Interviewer: How does a nanobody grip a site where leucines and a tryptophan lie among arginines and the polar edge of a strand? The target is a GNAT family acetyltransferase from Burkholderiales.

Target sequence: MSTPATTSRHQVCSPDAHVELSLNSEGGLAGYTVFNRLVELERRADRYLRAPHSKYDPAYQRRGLATAVYRWGLDAGLCLMTGARQSPGAHALWHALARRYELGYVDLRSKTLRYLGPQVRPQVLDDLHTRMILLGQGWTMDGFCAAAGMR

Starting nanobody: QVQLVESGGGSVQPGESLRLSCQASGRILKIFIMAWYRQAPGKQRELVARIYSDGRIEYGDSAWGRFTISRDNTRNTVYLQMTSLNVEDTAVYYCNGIFLIRRGRLTLEDYWGRGTQVTVSS

A model of the two together, with the target as the first chain:
Amino acid sequence: MSTPATTSRHQVCSPDAHVELSLNSEGGLAGYTVFNRLVELERRADRYLRAPHSKYDPAYQRRGLATAVYRWGLDAGLCLMTGARQSPGAHALWHALARRYELGYVDLRSKTLRYLGPQVRPQVLDDLHTRMILLGQGWTMDGFCAAAGMR
Amino acid sequence: QVQLVESGGGSVQPGESLRLSCQASGRILKIFIMAWYRQAPGKQRELVARIYSDGRIEYGDSAWGRFTISRDNTRNTVYLQMTSLNVEDTAVYYCNGIFLIRRGRLTLEDYWGRGTQVTVSS
Repeated sequence: MSTPATTSRHQVCSPDAHVELSLNSEGGLAGYTVFNRLVELERRADRYLRAPHSKYDPAYQRRGLATAVYRWGLDAGLCLMTGARQSPGAHALWHALARRYELGYVDLRSKTLRYLGPQVRPQVLDDLHTRMILLGQGWTMDGFCAAAGMR
Repeated sequence: QVQLVESGGGSVQPGESLRLSCQASGRILKIFIMAWYRQAPGKQRELVARIYSDGRIEYGDSAWGRFTISRDNTRNTVYLQMTSLNVEDTAVYYCNGIFLIRRGRLTLEDYWGRGTQVTVSS
């Protein structure tokens, strides 16, 4: 996926677009990062917001590759959201990205997002409805909230 | 397609220095990682140094304190400055890279150069 030539702040890609970077090595497929659609949200969100998932062969783990691919997506203007639970490694990756990109917390219920702020208490972080988001290049939190229809 | 071409190898005496270069060419959208590996006769290929897209560097045990990796993004070139060379540094040095490429769709691809010989002898 690449950034469209001309888009509004609410659109980075087609909502139906499959967005994936595969890693090919001498021995074939060695891993991938996929930017999944969020089935818990209305389809209009698929134009600018995705849930990334990475899997790499051991030889490519701990080399910053997933971080680099996530940054590539963020720099193209894509916003990213976590799933309901994160491994400690995934959590650390998102906080490392937050050094360069705006991070926020949202509550996801009934296909609706509600902004919780740039930080949340530990009890809120453990809630299955709490998600972290990272804003891609060109986004503000106000713009993201408007695109997502937040109150 | 991407090609990696190493240069700067040769024969030197112990204590001398060499600078290896590796230039990446082709339709590269982004360089994610570049690295140097080496393989001495009868030994397995080993990491010498790696540089990431964010500038972070990782050195293999054999390079500690004597070798420096650096990168020129305007020329898609990575360098290995080797100092205080000794006989144990004799090997073929290989350039390696992971690049963002378009093959219909976007992919990351892992490429190797053909290598450059470094020989350290009296």

Designer: It has to cover the greasy side chains while satisfying the polar groups. Structures and effects on binding are all computed here, never measured. Numbering runs sequentially along each chain, without an antibody scheme.

At the start, the binder's CDR3 pairs backbones with target S22 and N24 and covers target L21, L23, Y60 and W72. CDR1 meets the helix carrying target A68, and CDR2 lies against target R63 and R71.

Interviewer: What do the binder swaps I33V and L106G do?

Designer: The candidate ranks worse, with no reliable placement on the target. CDR1's I33 only grazes target R63, while CDR3's L106 rests on target W72. Glycine removes that side chain and loosens the backbone, a plausible cost, though either swap could be responsible.

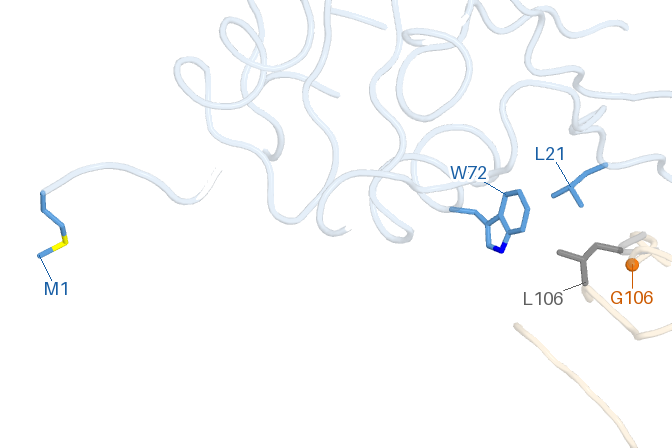
L106G near target L21 and W72, with the old side chain gray, the new orange and target residues blue. These views use one predicted model apiece and draw its polar contacts as dashes; the discussion ignores those that don't recur across predictions.

Interviewer: And Y52N, L100Y and L108F?

Designer: They are predicted to impair binding severely, and the pose becomes uncertain. In the parent sequence, Y52 leans on target R63, L100 on target L21 and W72, and L108 on target L21 and L23. Aromatic rings may be too bulky where those leucines fit.

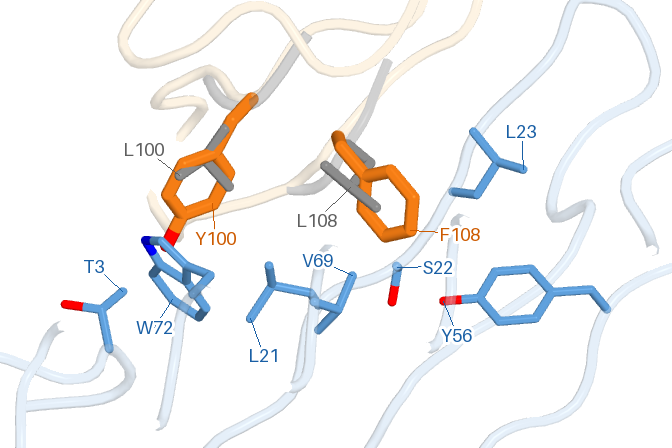
L108F and L100Y with target L21, L23, V69 and W72.

Interviewer: What about Y52F with R56K?

Designer: It ranks about the same, so the parent sequence stays. F52 keeps the contact with target R63 and adds G64, suggesting the tyrosine hydroxyl matters little. Binder position 56 loses a faint touch on target G64, while binder K30 settles against target W72.

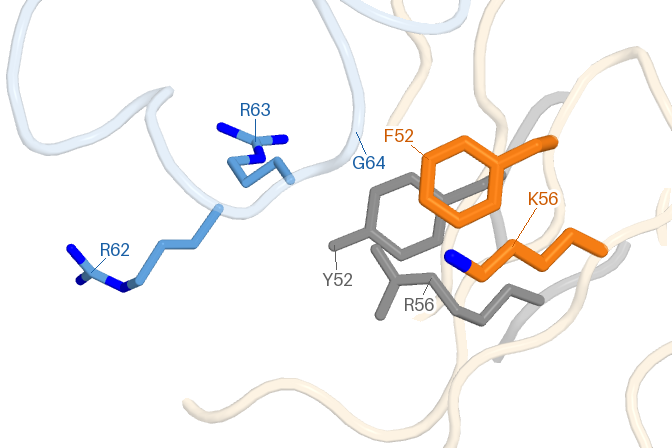
Y52F and R56K beside target R62, R63 and G64.

Interviewer: How do I33T, Y52R, R105H and T107N fare?

Designer: Far worse in rank, with no dependable pose. Y52R puts a positive charge where tyrosine meets target R63, already close to binder R50, so repulsion is possible. The other replaced residues only brush the target, so their contacts explain little.

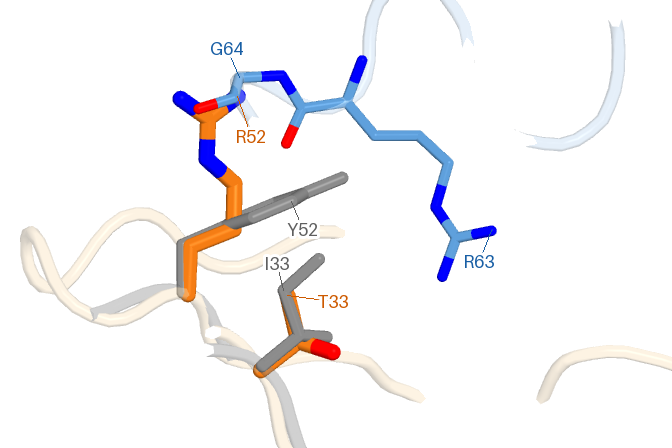
Y52R and I33T, overlaid on the parent's pose, near target R63 and G64.

Interviewer: Suppose CDR2 takes Y52S, S53N and R56S.

Designer: That ranks better and becomes the parent sequence. S52 largely gives up target R63, and S56 loses its light touch on target G64. But N53, where serine had no lasting contact, rests on target A68 and hydrogen-bonds to R71. Binder D54 also gains a backbone hydrogen bond with target R100, and binder F32 reaches target L21. The amide's reach may help, as may shedding positive charge near arginines.

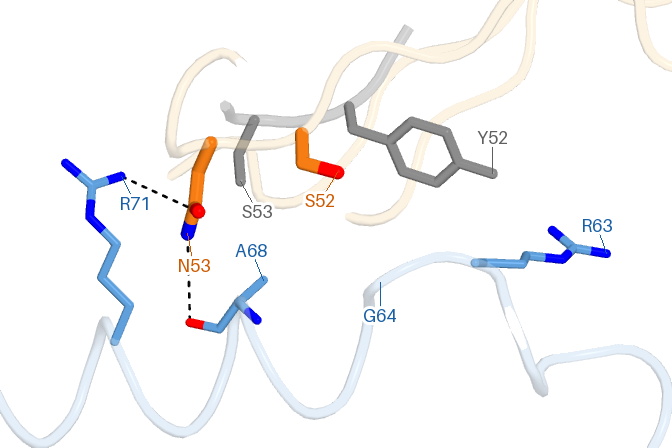
Y52S and S53N with target R63, G64, A68 and R71.

Interviewer: What follows from N53Q, S56Y, L100S and T107Q?

Designer: The candidate ranks worse. Q53 loses target A68 and R71, and binder S100 loses target L21 and W72, while Q107 remains peripheral. The binder's new Y56 does meet target R71, but binder I98 leaves target Y60. The lost hydrophobic cover probably outweighs the gains.

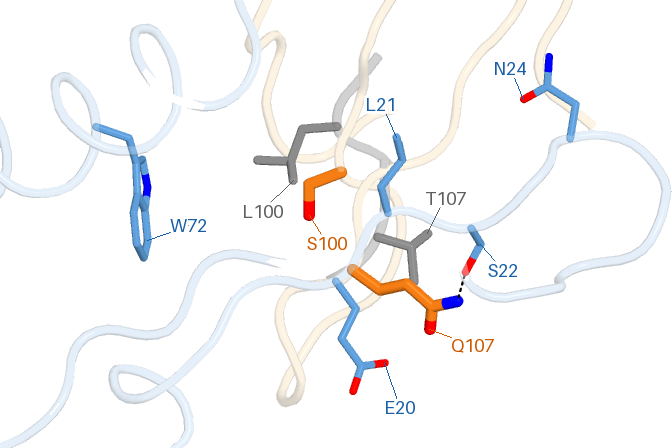
T107Q and L100S near target E20, L21, S22, N24 and W72.

Interviewer: Take D54Y, E58V, L100W and L106I.

Designer: These are predicted to impair binding greatly, and no convincing complex emerges. D54 sits by target R71 and R100, where an acid is chemically at home, and E58 skims target R62. Both acids go, while both leucines on target W72 change shape, so the cause is unresolved.

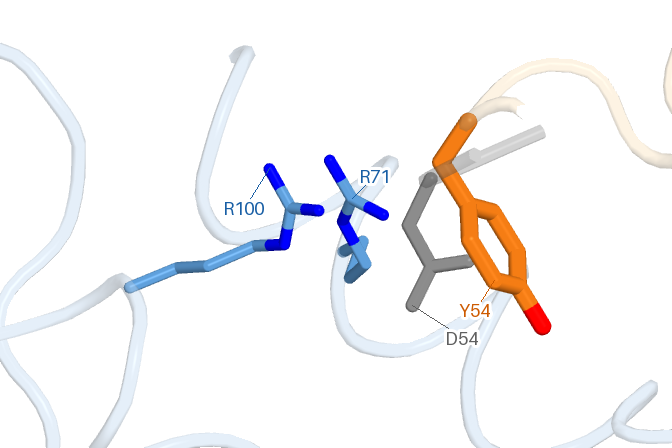
D54Y beside target R71 and R100.

Interviewer: What happens with K30D, F32Y, I33V and L100F?

Designer: The ranking is far worse and the placement unreliable. F32 lies among target L21, A68, V69 and W72, where an added hydroxyl might lack a partner. Binder L100 grows bulkier beside the same tryptophan, which K30 grazes, and I33 shrinks where it meets target R63 and L65. Any of these could contribute.

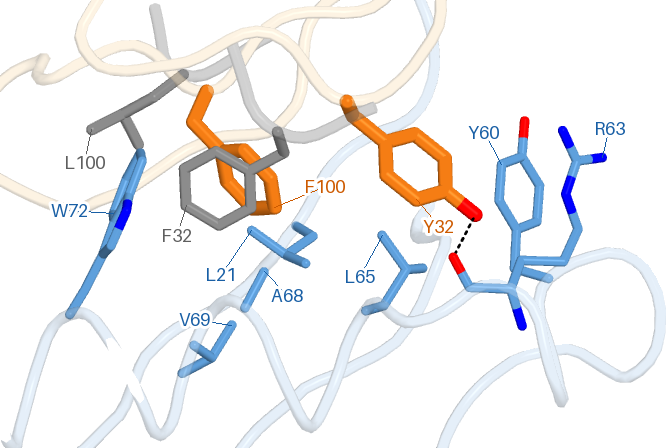
F32Y and L100F with target L21, A68, V69 and W72.

Interviewer: And S52P, N53L, L100I and L106K?

Designer: Far worse in rank. I100 and K106 keep their predecessors' partners, and P52 still skims target R63. The visible loss is at L53, which leaves target A68 and cannot hydrogen-bond to R71. Proline's rigidity or lysine's charge beside a greasy patch could also hurt.

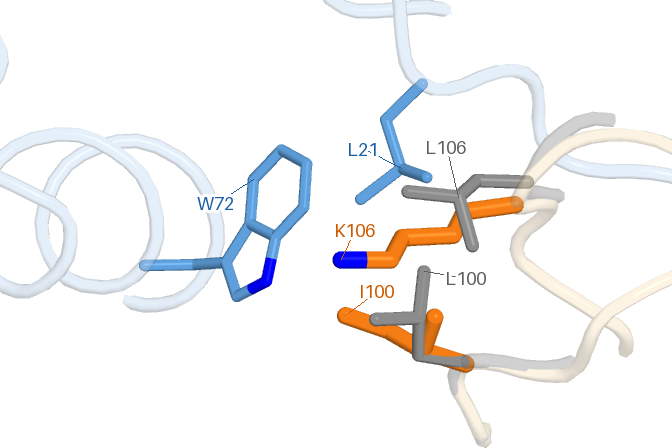
L106K and L100I against target L21 and W72.

Interviewer: What do S56T and I98V bring?

Designer: They are predicted to impair binding sharply. Binder position 56 has no lasting contact either way. In CDR3, I98 touches target Y60 and L65, whereas valine, a carbon shorter, keeps only L65. That points to isoleucine's reach, though the swap is not seen alone.

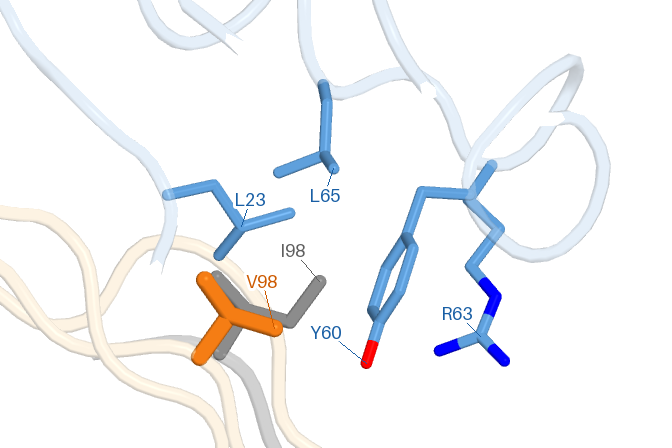
I98V with target L23, Y60, R63 and L65.

Interviewer: How about F32K, N53E and D110T?

Designer: This candidate ranks far worse and cannot be placed with confidence. Lysine brings charge to F32's hydrophobic patch, and glutamate replaces the amide bonded to target R71. Threonine may be unable to reproduce D110's hydrogen bond to target Y60.

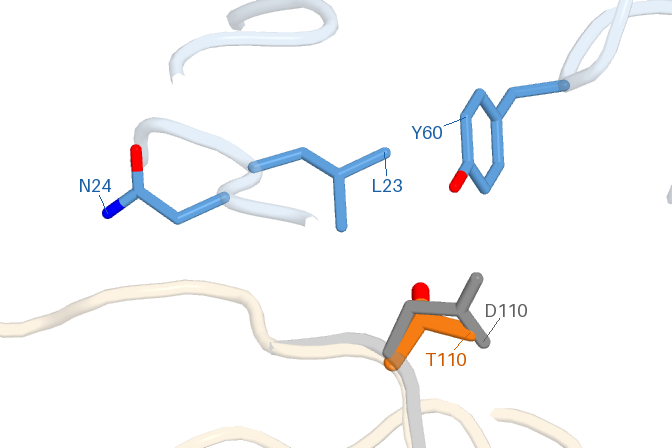
D110T, overlaid on the parent's pose, near target L23, N24 and Y60.

Interviewer: Consider F32Y, D54G, S56H and E109L.

Designer: Predicted binding is greatly impaired, with no trustworthy pose. F32Y again adds a hydroxyl among nonpolar partners, and D54G removes a side chain from target R71. S56 has no stable partner, and E109 just brushes target L23 and N24. No single swap can be blamed.

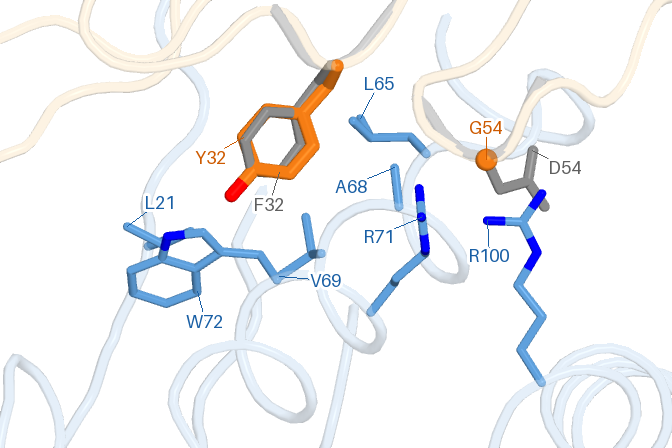
F32Y and D54G, overlaid on the parent's pose, near target A68, R71, W72 and R100.

Interviewer: What of E109Q and D110E, in CDR3?

Designer: The pair is predicted to improve binding and joins the parent sequence. Q109 turns a glancing contact into packing on target N24 and a hydrogen bond to its backbone. E110 keeps the bonds to target N24 and Y60 and also reaches S25. Elsewhere, binder I98 gains target L23, binder W112 meets target E26, and binder S52 bonds to target R63's backbone, though the F32 contact with target L21 and the D54 bond to target R100 go. A closer fit along the strand is a reasonable inference.

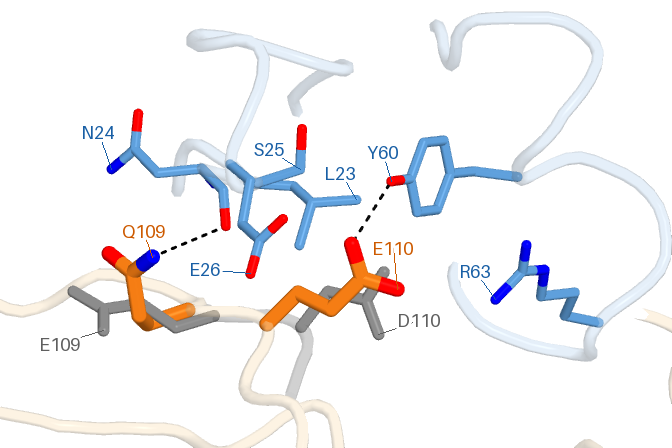
D110E and E109Q with target N24, S25, E26 and Y60.

Interviewer: And S52G, I98L and L100I?

Designer: They rank far worse, leaving the pose in doubt. Glycine removes the serine side chain beside target R63. I98 fits among target L23, Y60 and L65, and binder L100 against target L21 and W72. Those two swaps keep size but move the branch point, so shape may matter.

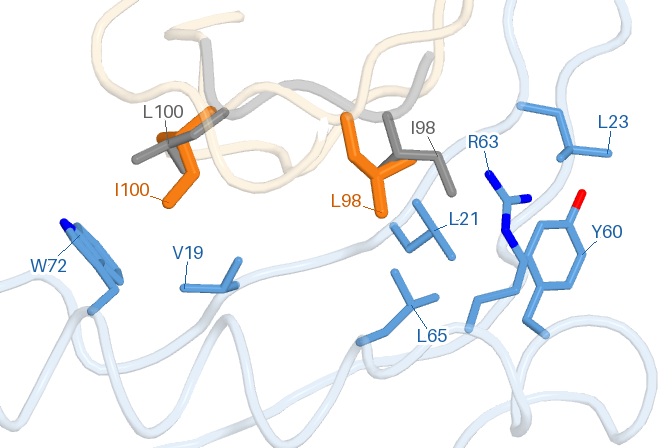
I98L and L100I among target L21, L23, Y60, L65 and W72.

Interviewer: Where do L29I, K30A, F32I and D54G lead?

Designer: To a candidate that ranks better, so all are carried forward. I29 finds target V12, and A30 rests on the target W72 that lysine only grazed. I32 keeps just target A68, while binder L108 picks up V69. G54 trades contact with target R71 for a backbone hydrogen bond with R100. Binder N53 bonds to target A68's backbone, though I33 and S52 let go of target R63. Smaller side chains may let the loops settle against the helix.

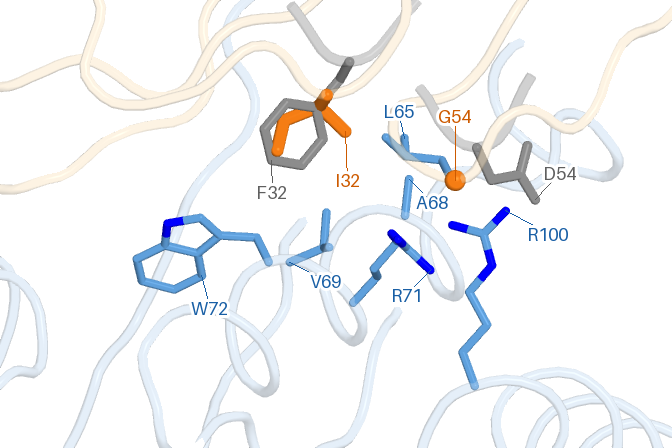
F32I and D54G near target A68, V69, R71, W72 and R100.

Interviewer: What about I32F, N53S and Q109D?

Designer: The candidate ranks far worse. F32 spreads over target L65, A68, V69 and W72, but S53 loses the hydrogen bond to target A68. D109 still bonds to target N24, though no longer to its backbone, and binder T107 loses its bonds to target S22 and N24. Extra packing apparently cannot offset the polar losses.

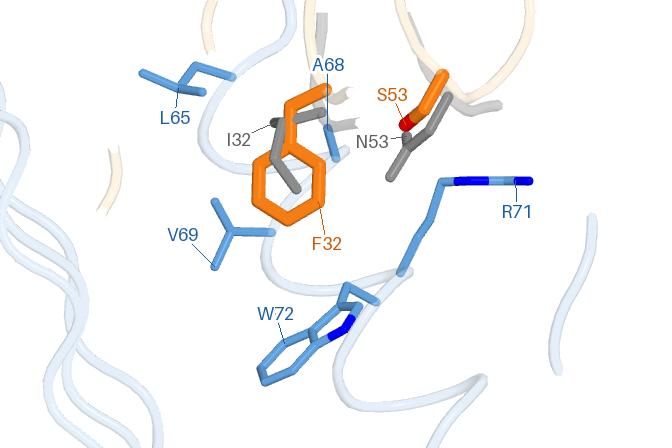
I32F and N53S with target L65, A68, V69, R71 and W72.

Interviewer: Which design comes out best overall?

Designer: The one carrying L29I, K30A, F32I, Y52S, S53N, D54G, R56S, E109Q and D110E. It ranks far better than the start, with a confidently modelled interface.

Final nanobody: QVQLVESGGGSVQPGESLRLSCQASGRIIAIIIMAWYRQAPGKQRELVARISNGGSIEYGDSAWGRFTISRDNTRNTVYLQMTSLNVEDTAVYYCNGIFLIRRGRLTLQEYWGRGTQVTVSS

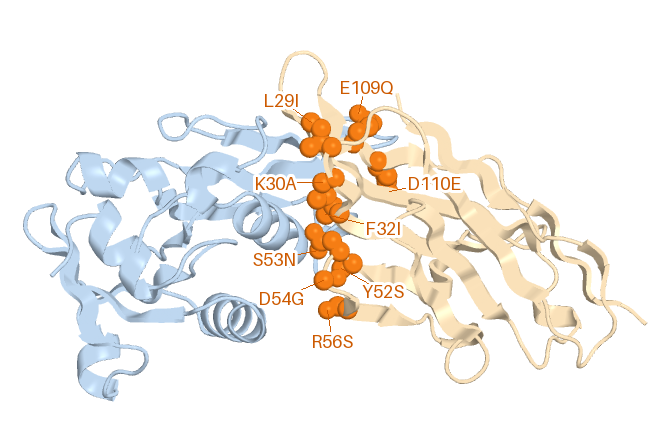
The final complex, with the target pale blue, the binder pale orange and changed side chains as orange spheres.

Interviewer: So what does this target want?

Designer: The predictions favor a CDR3 with aliphatic side chains of particular shapes: isoleucine at 98 against target L23, Y60 and L65, and leucines at 100, 106 and 108 over the patch around target L21 and W72. Binder L108 and E110 pair backbones with the target strand, polar T107 and Q109 add hydrogen bonds to it, and E110 bonds to target Y60.

They also favor compact nonpolar CDR1 residues, asparagine at binder 53 against target A68, and small residues at 52 and 54. Because the swaps come in groups, individual preferences remain inferences. The changes to avoid appear to be aromatics at binder 100 or 108, shortening or reshaping I98, hydroxyls or charges at 32, replacing N53, and more positive charge beside target R63.